The target is Ssed_4252, a bacterial protein of the UPF0102 family, modelled with this sequence: MMDNNEPISAEHGQAGENLAMNYLLEQGLTFIERNVRFKFGEIDLVMKNGKEWIFVEVKYRSKSQYGGAINALSSGQIKRLRRAAEHYMQLNNIDAICRFDLIAVDAGQIQWLPNAF

The site considered here spans a helix rich in charged residues and the neighboring strands and loops. The binder is a helical miniprotein of 74 residues, which starts as: LMRLIISMMEGMSEDEIVAMGEALEEILEAAEEEEEEDEDVLELDRFLFYYRRFRRNGRSWKALARFLRRRFLQ

Predicted structure:
Amino acid sequence: MMDNNEPISAEHGQAGENLAMNYLLEQGLTFIERNVRFKFGEIDLVMKNGKEWIFVEVKYRSKSQYGGAINALSSGQIKRLRRAAEHYMQLNNIDAICRFDLIAVDAGQIQWLPNAF
Amino acid sequence: LMRLIISMMEGMSEDEIVAMGEALEEILEAAEEEEEEDEDVLELDRFLFYYRRFRRNGRSWKALARFLRRRFLQ
């Protein structure tokens, strides 16, 4: 019979993160870690470009939505990402500069927005 | 908003900048209670994030202003 409790968003999220990670690797960034979770926030991808640490949010749209994936990011999500990154840097004794990038995955297409927040 | 804050910093003493930072923290706190998604709130949060890091790492306010202009105001 039907197994209908499988979360479709989780599958698309991982696929979107894989696409985003591979895209960034092709752009020359170095992969450090993914799916870093704290009580107060999470980081989808942690990458580096030289000495700069890059914290990446991946937004995935499984079907066309009015406004696209870029407009789905709330101020709360941005602030939680920044808090998570600050804690991550403290735990790992990272004093280097950092930035926050957005990868929007829209119908399999990658849009990379450096310094998005 | 960020351009305004940076311009103000350049005319301030270090003590005035610290006082401004404390005031801006209170403004952000109030905006968070309202769950504002206003662009100004997001820019304020962005400014305060780097402000805290530069302060923690002992970097100058001139370096902070230069960094923010280069990164976000081009």
């Amino acid at each position: 019979m039907m197994d209908n409790n499988e979360p479709i968003s989780a599958e698309h999220g991982q696929a979107g993160e894989n696409l985003a990670m591979n895209y960034l690797l092709e752009q020359g960034l170095t992969f450090i870690e993914r799916n870093v979770r704290f009580k107060f926030g999470e980081i989808d991808l942690v990458m580096k470009n030289g000495k700069e640490w890059i914290f990446v949010e991946v937004k995935y749209r499984s079907k066309s939505q009015y406004g696209g994936a870029i407009n789905a990011l709330s101020s709360g999500q941005i602030k939680r990402l920044r808090r998570a990154a600050e804690h991550y840097m403290q735990l790992n004794n990272i004093d280097a500069i950092c930035r926050f990038d957005l990868i929007a995955v829209d119908a399999g297409q990658i849009q990379w927005l450096p310094n998005a927040f | 908003l960020m351009r305004l804050i940076i311009s103000m910093m350049e005319g301030m003493s270090e003590d005035e900048i610290v006082a401004m930072g404390e005031a801006l923290e209170e403004i952000l706190e109030a905006a968070e209670e309202e769950e504002e998604e206003d662009e100004d709130v997001l820019e304020l949060d962005r400014f305060l994030f780097y402000y805290r890091r530069f302060r923690r790492n002992g970097r100058s306010w001139k370096a902070l202003a230069r960094f923010l202009r280069r990164r976000f105001l081009q």

All structures and binding effects described here are predicted by computation, and none is measured. The starting design has no reliable placement on the target. Each mutant is made from, and compared with, the best design so far, called the template.

Leu28→Tyr + Glu37→Asp strengthens the modelled interaction and becomes the template. Tyr28, in helix 2, grazes target Lys79, while Asp37, in a loop, hydrogen-bonds to target Ser75. Either could help settle the binder, and this mutant does not separate them.

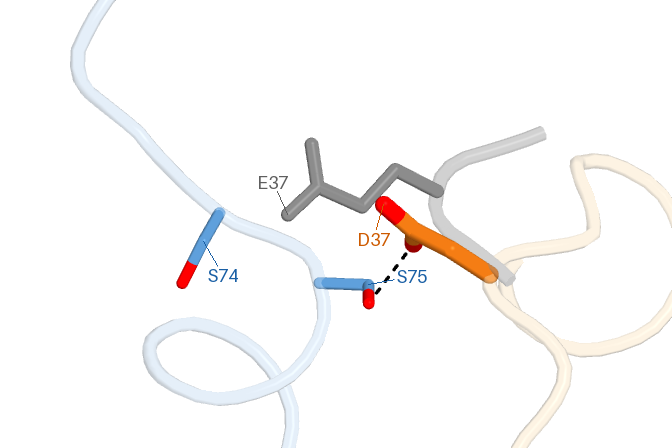
Glu37→Asp is shown with the old side chain in gray, the new one in orange, and target Ser74 and Ser75 in blue. These views use one predicted model apiece and draw its polar contacts as dashes; the text counts only contacts that most of the models share.

Asp45→Gln + Tyr50→Phe, both in helix 3, is strongly disfavored by the calculation. In the template, Asp45 forms a salt bridge with target Arg82, and Tyr50 lightly touches target Cys98, Arg99 and Phe100. The mutant has no dependable pose, which could reflect the lost charge, the lost hydroxyl or both.

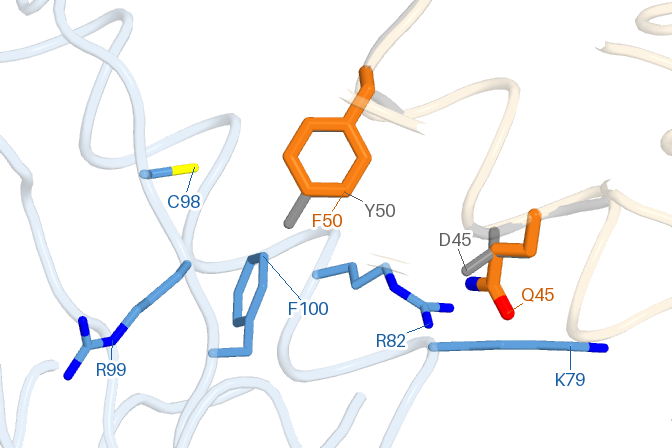
Asp45→Gln + Tyr50→Phe is overlaid on the template's pose beside target Lys79, Arg82 and Cys98 to Phe100.

With Leu42→Ser + Arg71→Ser, the modelled interaction gets much weaker. Leu42, in helix 3, rests against target Ser75, Ile78 and Lys79. Arg71, in helix 4, forms a salt bridge with target Glu52 and hydrogen bonds with the target's Asn115 and Cys98 backbone. Serine is probably too short for either role, and the binder's placement becomes uncertain.

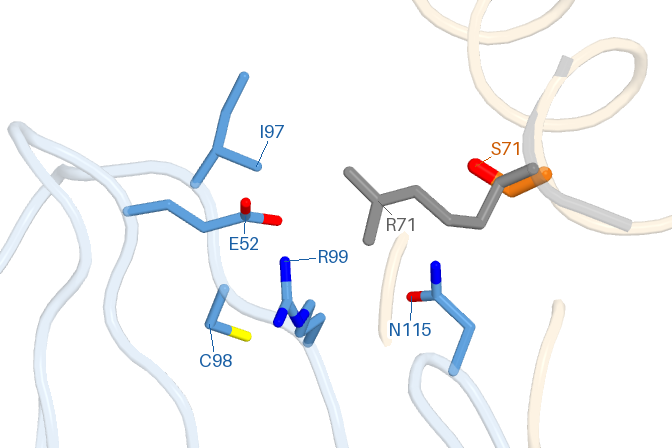
Arg71→Ser is overlaid on the template's pose near target Glu52, Cys98 and Asn115.

Arg59→Phe weakens the modelled interaction. This loop arginine only brushes target Asp95 and Ile97, yet the mutant cannot be placed reliably. A positive, flexible side chain may suit the neighborhood of that aspartate better than a nonpolar ring.

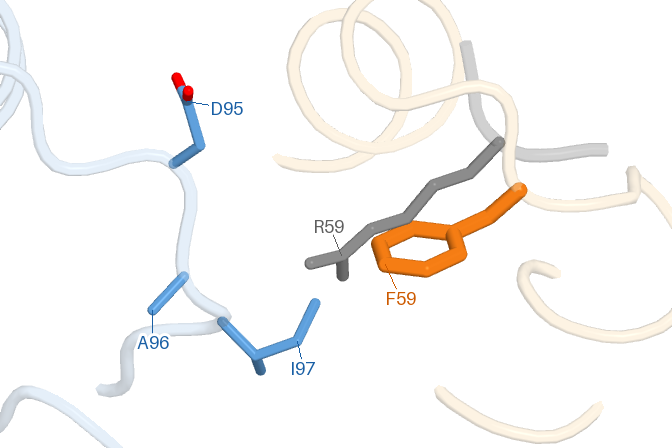
Arg59→Phe is shown with target Asp95, Ala96 and Ile97.

The calculation strongly disfavors Tyr28→Asp + Arg71→Ile, and finds no clear pose. Isoleucine cannot reproduce the salt bridge and hydrogen bonds of Arg71, a plausible cause, although losing the Tyr28 ring near target Lys79 may also count.

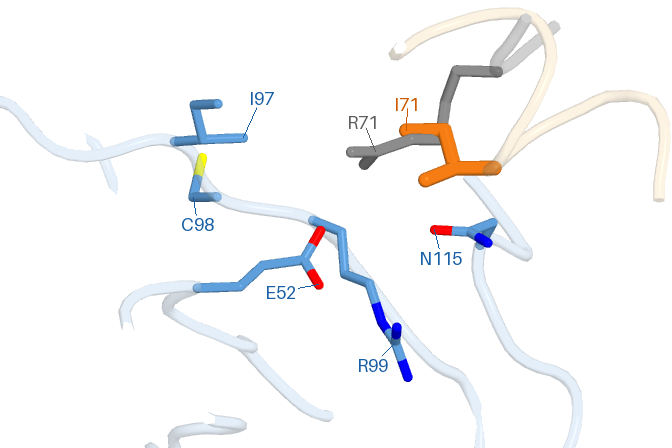
Arg71→Ile is shown with target Glu52, Cys98 and Asn115.

Arg53→Gln, in helix 3, makes the modelled interaction stronger and is carried forward. Glutamine stays against target Met89 but gives up the arginine's salt bridge to target Glu86 and hydrogen bond to the target's Ile94 backbone. Binder Arg52 replaces Arg56 as a partner of target Glu86, binder Phe49 shifts from target Met89 to Ala85, and Tyr28 gains a hydrogen bond to target Arg83. The benefit may come from this wider rearrangement around a smaller, neutral residue.

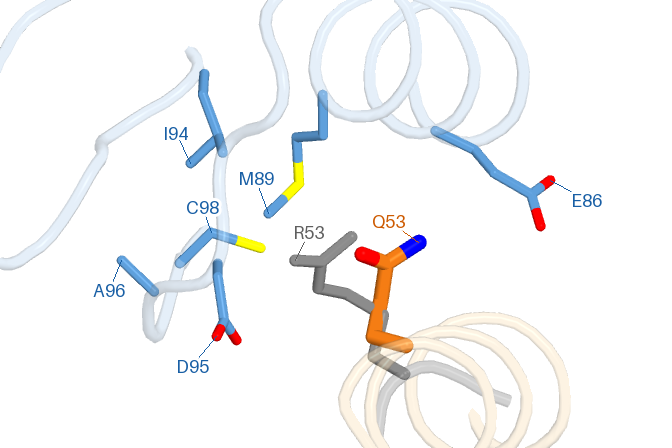
Arg53→Gln is shown with target Glu86, Met89 and Ile94.

Asp37→Thr is disfavored by the calculation. Both residues lie against target Ser75, but two hydrogen bonds disappear elsewhere, from Tyr28 to target Arg83 and from the Leu42 backbone to target Arg82. A neutral, branched residue may reshape the loop and displace the flanking helices.

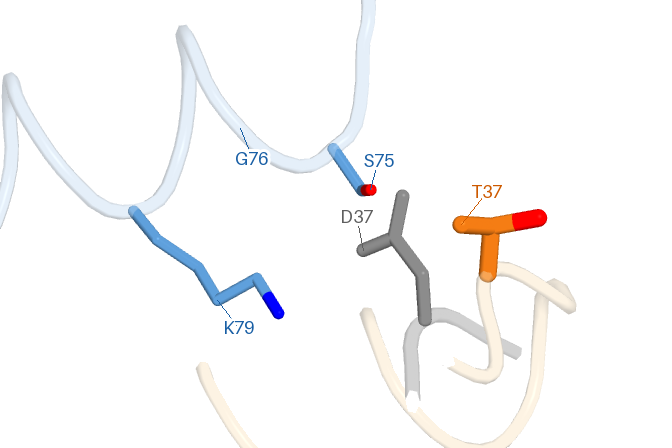
Asp37→Thr is shown with target Ser75, Gly76 and Lys79.

Leu42→Glu + Phe54→Tyr greatly weakens the modelled interaction. Glu42 gains a salt bridge to target Arg82 but loses leucine's packing and backbone hydrogen bond. Further along helix 3, Tyr54 loses phenylalanine's light contact with target Ile97. The new charge pair apparently cannot offset these combined losses.

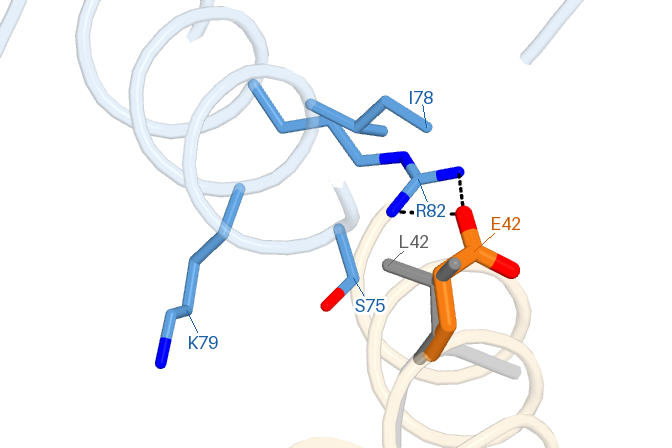
Leu42→Glu is shown with target Ser75, Ile78, Lys79 and Arg82.

With the reversion Tyr28→Leu, the modelled interaction gets weaker. The leucine side chain cannot hydrogen-bond to target Arg83 and finds no other lasting contact. This single change shows that Tyr28 contributes in its own right in this template.

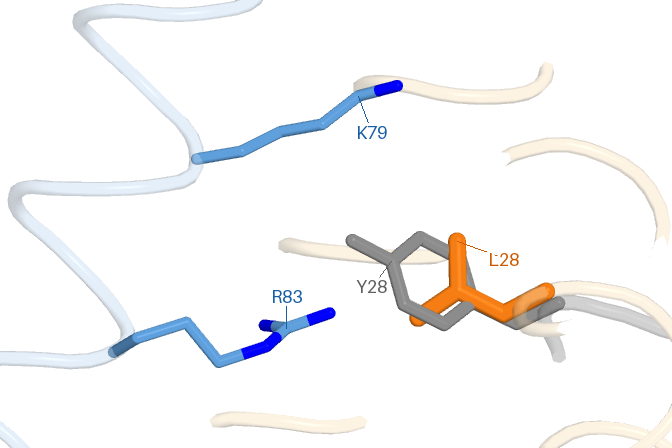
Tyr28→Leu is shown with target Lys79 and Arg83.

Phe49→Lys + Arg71→Gln is heavily disfavored by the calculation, leaving no trustworthy pose. Phe49 sits centrally, against target Arg82, Ala85, Glu86, Cys98 and Phe100. Lysine would bring a charge into that partly nonpolar patch, while Gln71 cannot form a salt bridge with target Glu52. Either change could account for the result.

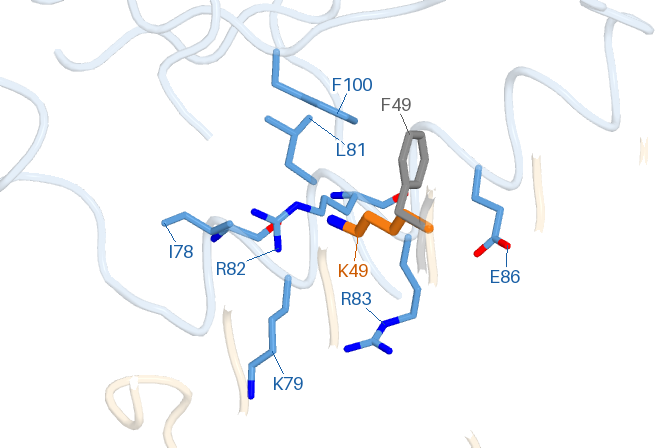
Phe49→Lys is overlaid on the template's pose near target Arg82, Glu86 and Phe100.

Arg3→Glu + Glu14→Asp leaves the modelled interaction essentially unchanged, and the template stands. These positions, in helices 1 and 2, make no persistent target contact before or after, which probably explains why even a charge reversal is tolerated.

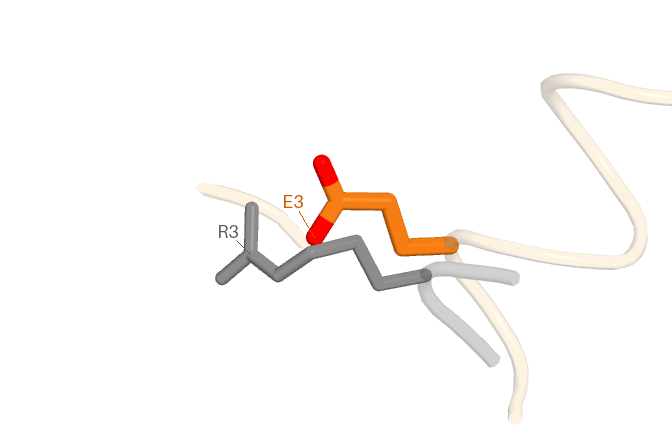
Arg3→Glu is shown with no target residue near enough to draw.

The modelled interaction becomes far weaker with Gln53→Glu + Arg71→Glu, and the pose is unresolved. In the template's arrangement, Glu71 would face target Glu52, turning attraction into repulsion. Glu53 would add a charge beside target Met89, so the cost may be shared.

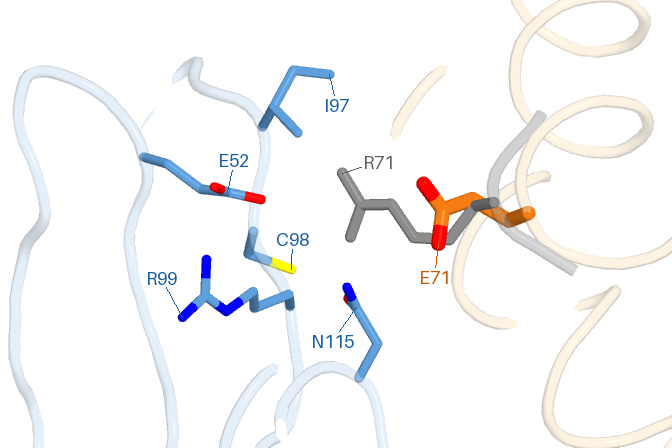
Arg71→Glu is overlaid on the template's pose near target Glu52, Cys98 and Asn115.

Phe67→Leu, in helix 4, is strongly disfavored by the calculation. The ring presses on target Ile97, which leucine scarcely reaches. Although binder Phe72 gains contact with target Asn115, Leu42 loses its contacts with target Ile78 and Arg82, and Phe49 leaves target Ala85. The ring's bulk thus seems to help seat helix 3 as well.

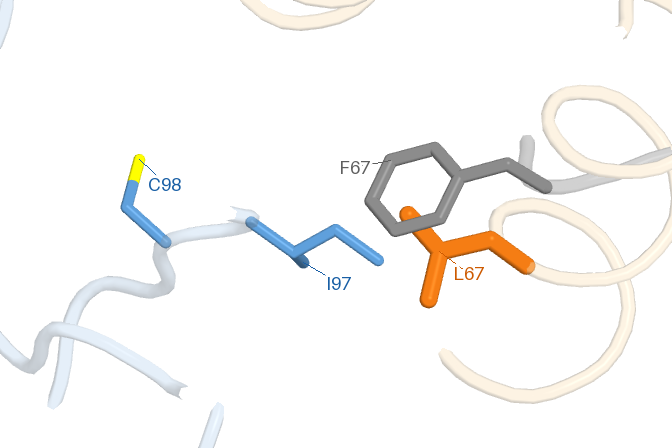
Phe67→Leu is shown with target Ile97 and Cys98.

Glu14→Asp + Glu35→Gly is favored by the calculation and becomes the template. Neither position holds a target contact before or after, and Tyr28 loses its hydrogen bond to target Arg83, so the contacts do not explain the gain. Asp14 appeared earlier in a pair with no net effect, which hints at the flexible loop residue Gly35 without isolating it.

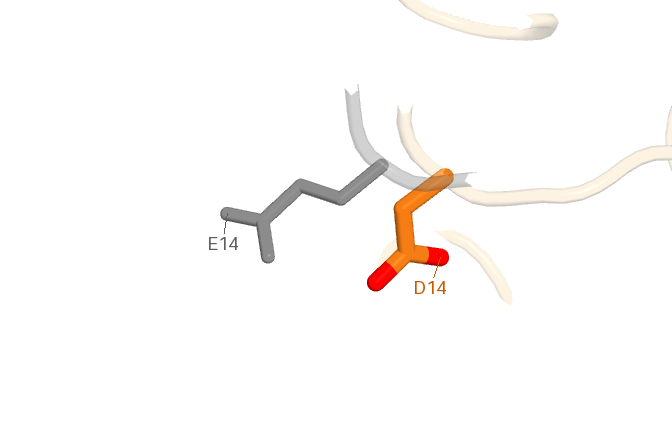
Glu14→Asp is shown with no target residue within drawing range.

Tyr50→Met makes the modelled interaction much weaker. Methionine loses the tyrosine's glancing contacts with target Cys98, Arg99 and Phe100. These seem too slight to explain so large an effect, and the ring may also support the binder's own fold.

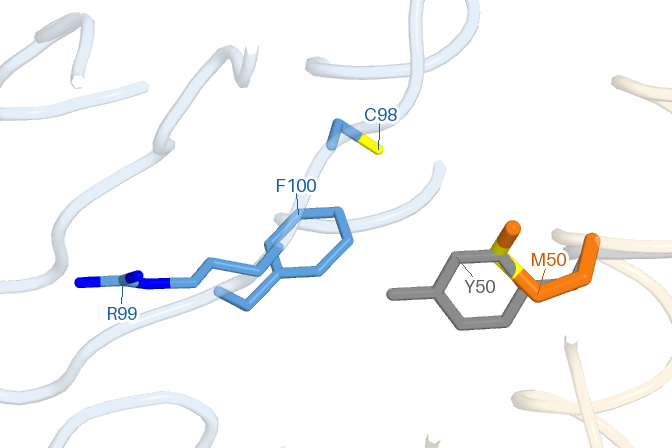
Tyr50→Met is shown with target Cys98, Arg99 and Phe100.

The calculation heavily disfavors Asp45→Gln + Phe67→Tyr, which has no reliable placement. Asp45 now pairs with both Arg82 and Arg83 of the target, and glutamine lacks the necessary charge. Both mutants containing Gln45 fare badly, but each has a second mutation, here one that adds a hydroxyl to the ring beside target Ile97.

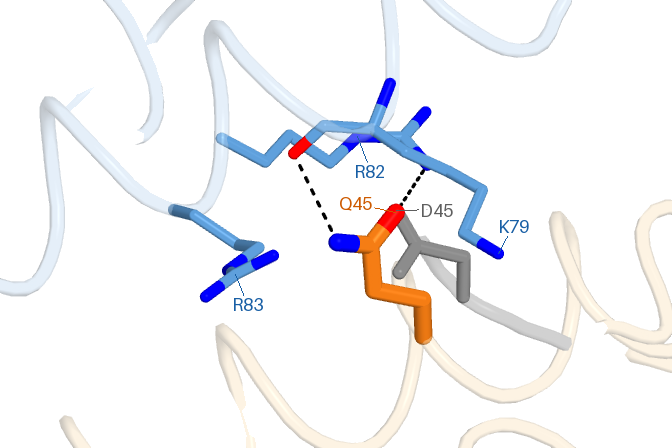
Asp45→Gln is shown with target Lys79, Arg82 and Arg83.

Tyr28→Glu sharply weakens the modelled interaction. Tyrosine now only skims target Lys79 and Arg83, yet glutamate engages neither, despite its complementary charge. The Leu42 backbone also loses its hydrogen bond to target Arg82, and Arg71 its packing against target Asn115, suggesting that the ring helps position the whole binder.

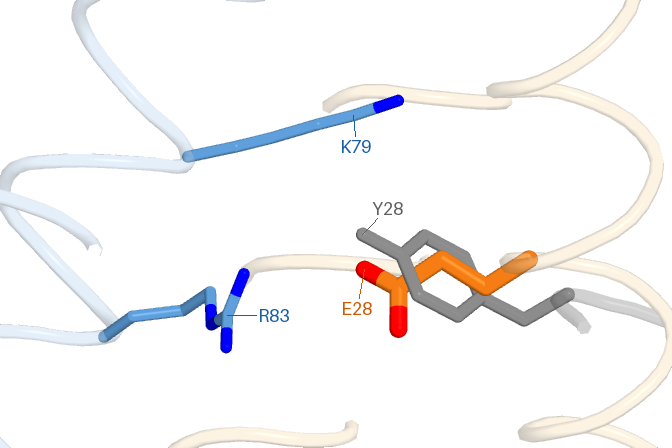
Tyr28→Glu is shown with target Lys79 and Arg83.

Leu42→Ile is disfavored by the calculation. Isoleucine still meets target Ser75 and Lys79, but loses target Ile78 and the backbone hydrogen bond to target Arg82. Since the two residues are nonpolar isomers, shape probably makes the difference.

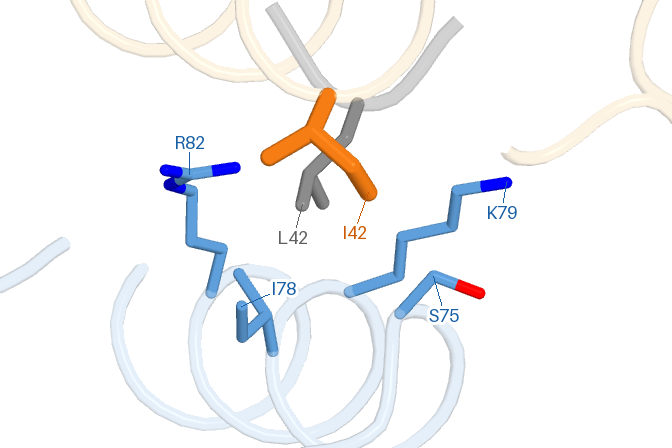
Leu42→Ile is shown with target Ser75, Ile78, Lys79 and Arg82.

The best design overall carries Glu14→Asp + Leu28→Tyr + Glu35→Gly + Glu37→Asp + Arg53→Gln. Its modelled interaction is far stronger than that of the start, and its interface is predicted with moderate confidence. Its sequence is: LMRLIISMMEGMSDDEIVAMGEALEEIYEAAEEEGEDDEDVLELDRFLFYYRQFRRNGRSWKALARFLRRRFLQ

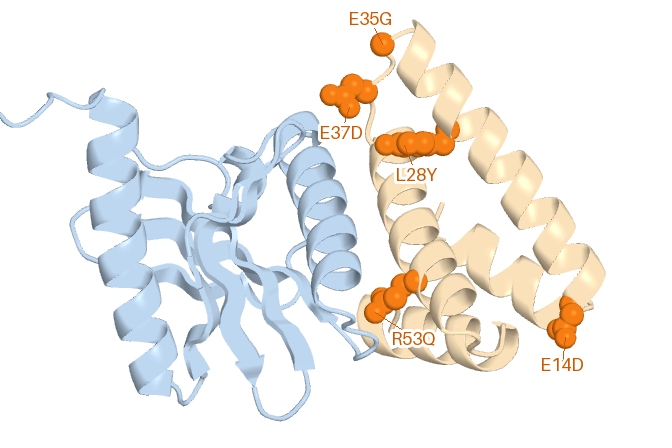
The final complex is shown with the target in pale blue, the binder in pale orange, and side chains that differ from the start as orange spheres.

Against this target, the predictions favor well-fitted nonpolar side chains flanked by complementary charges. On the binder, Leu42 lies along the target helix, Phe49 spans that helix and the strand beside it, and Phe54 and Phe67 cover target Ile97. Acidic residues meet the basic patch, with Asp45 at target Arg82 and Arg83, and Glu32 and Asp37 at target Lys79. Arg71 ties helix 4 to target Glu52, Cys98 and Asn115. The case for Asp45, Phe49, Phe54 and Arg71 rests on contacts and double mutants alone.

The predictions also favor tyrosine at binder positions 28 and 50, glutamine over arginine at 53, and arginine over phenylalanine at 59. They argue against altering the shape of Leu42, shrinking Phe67, removing the charges at 37, 45 or 71, and trading a lightly contacting ring for an acid merely because the target is basic nearby.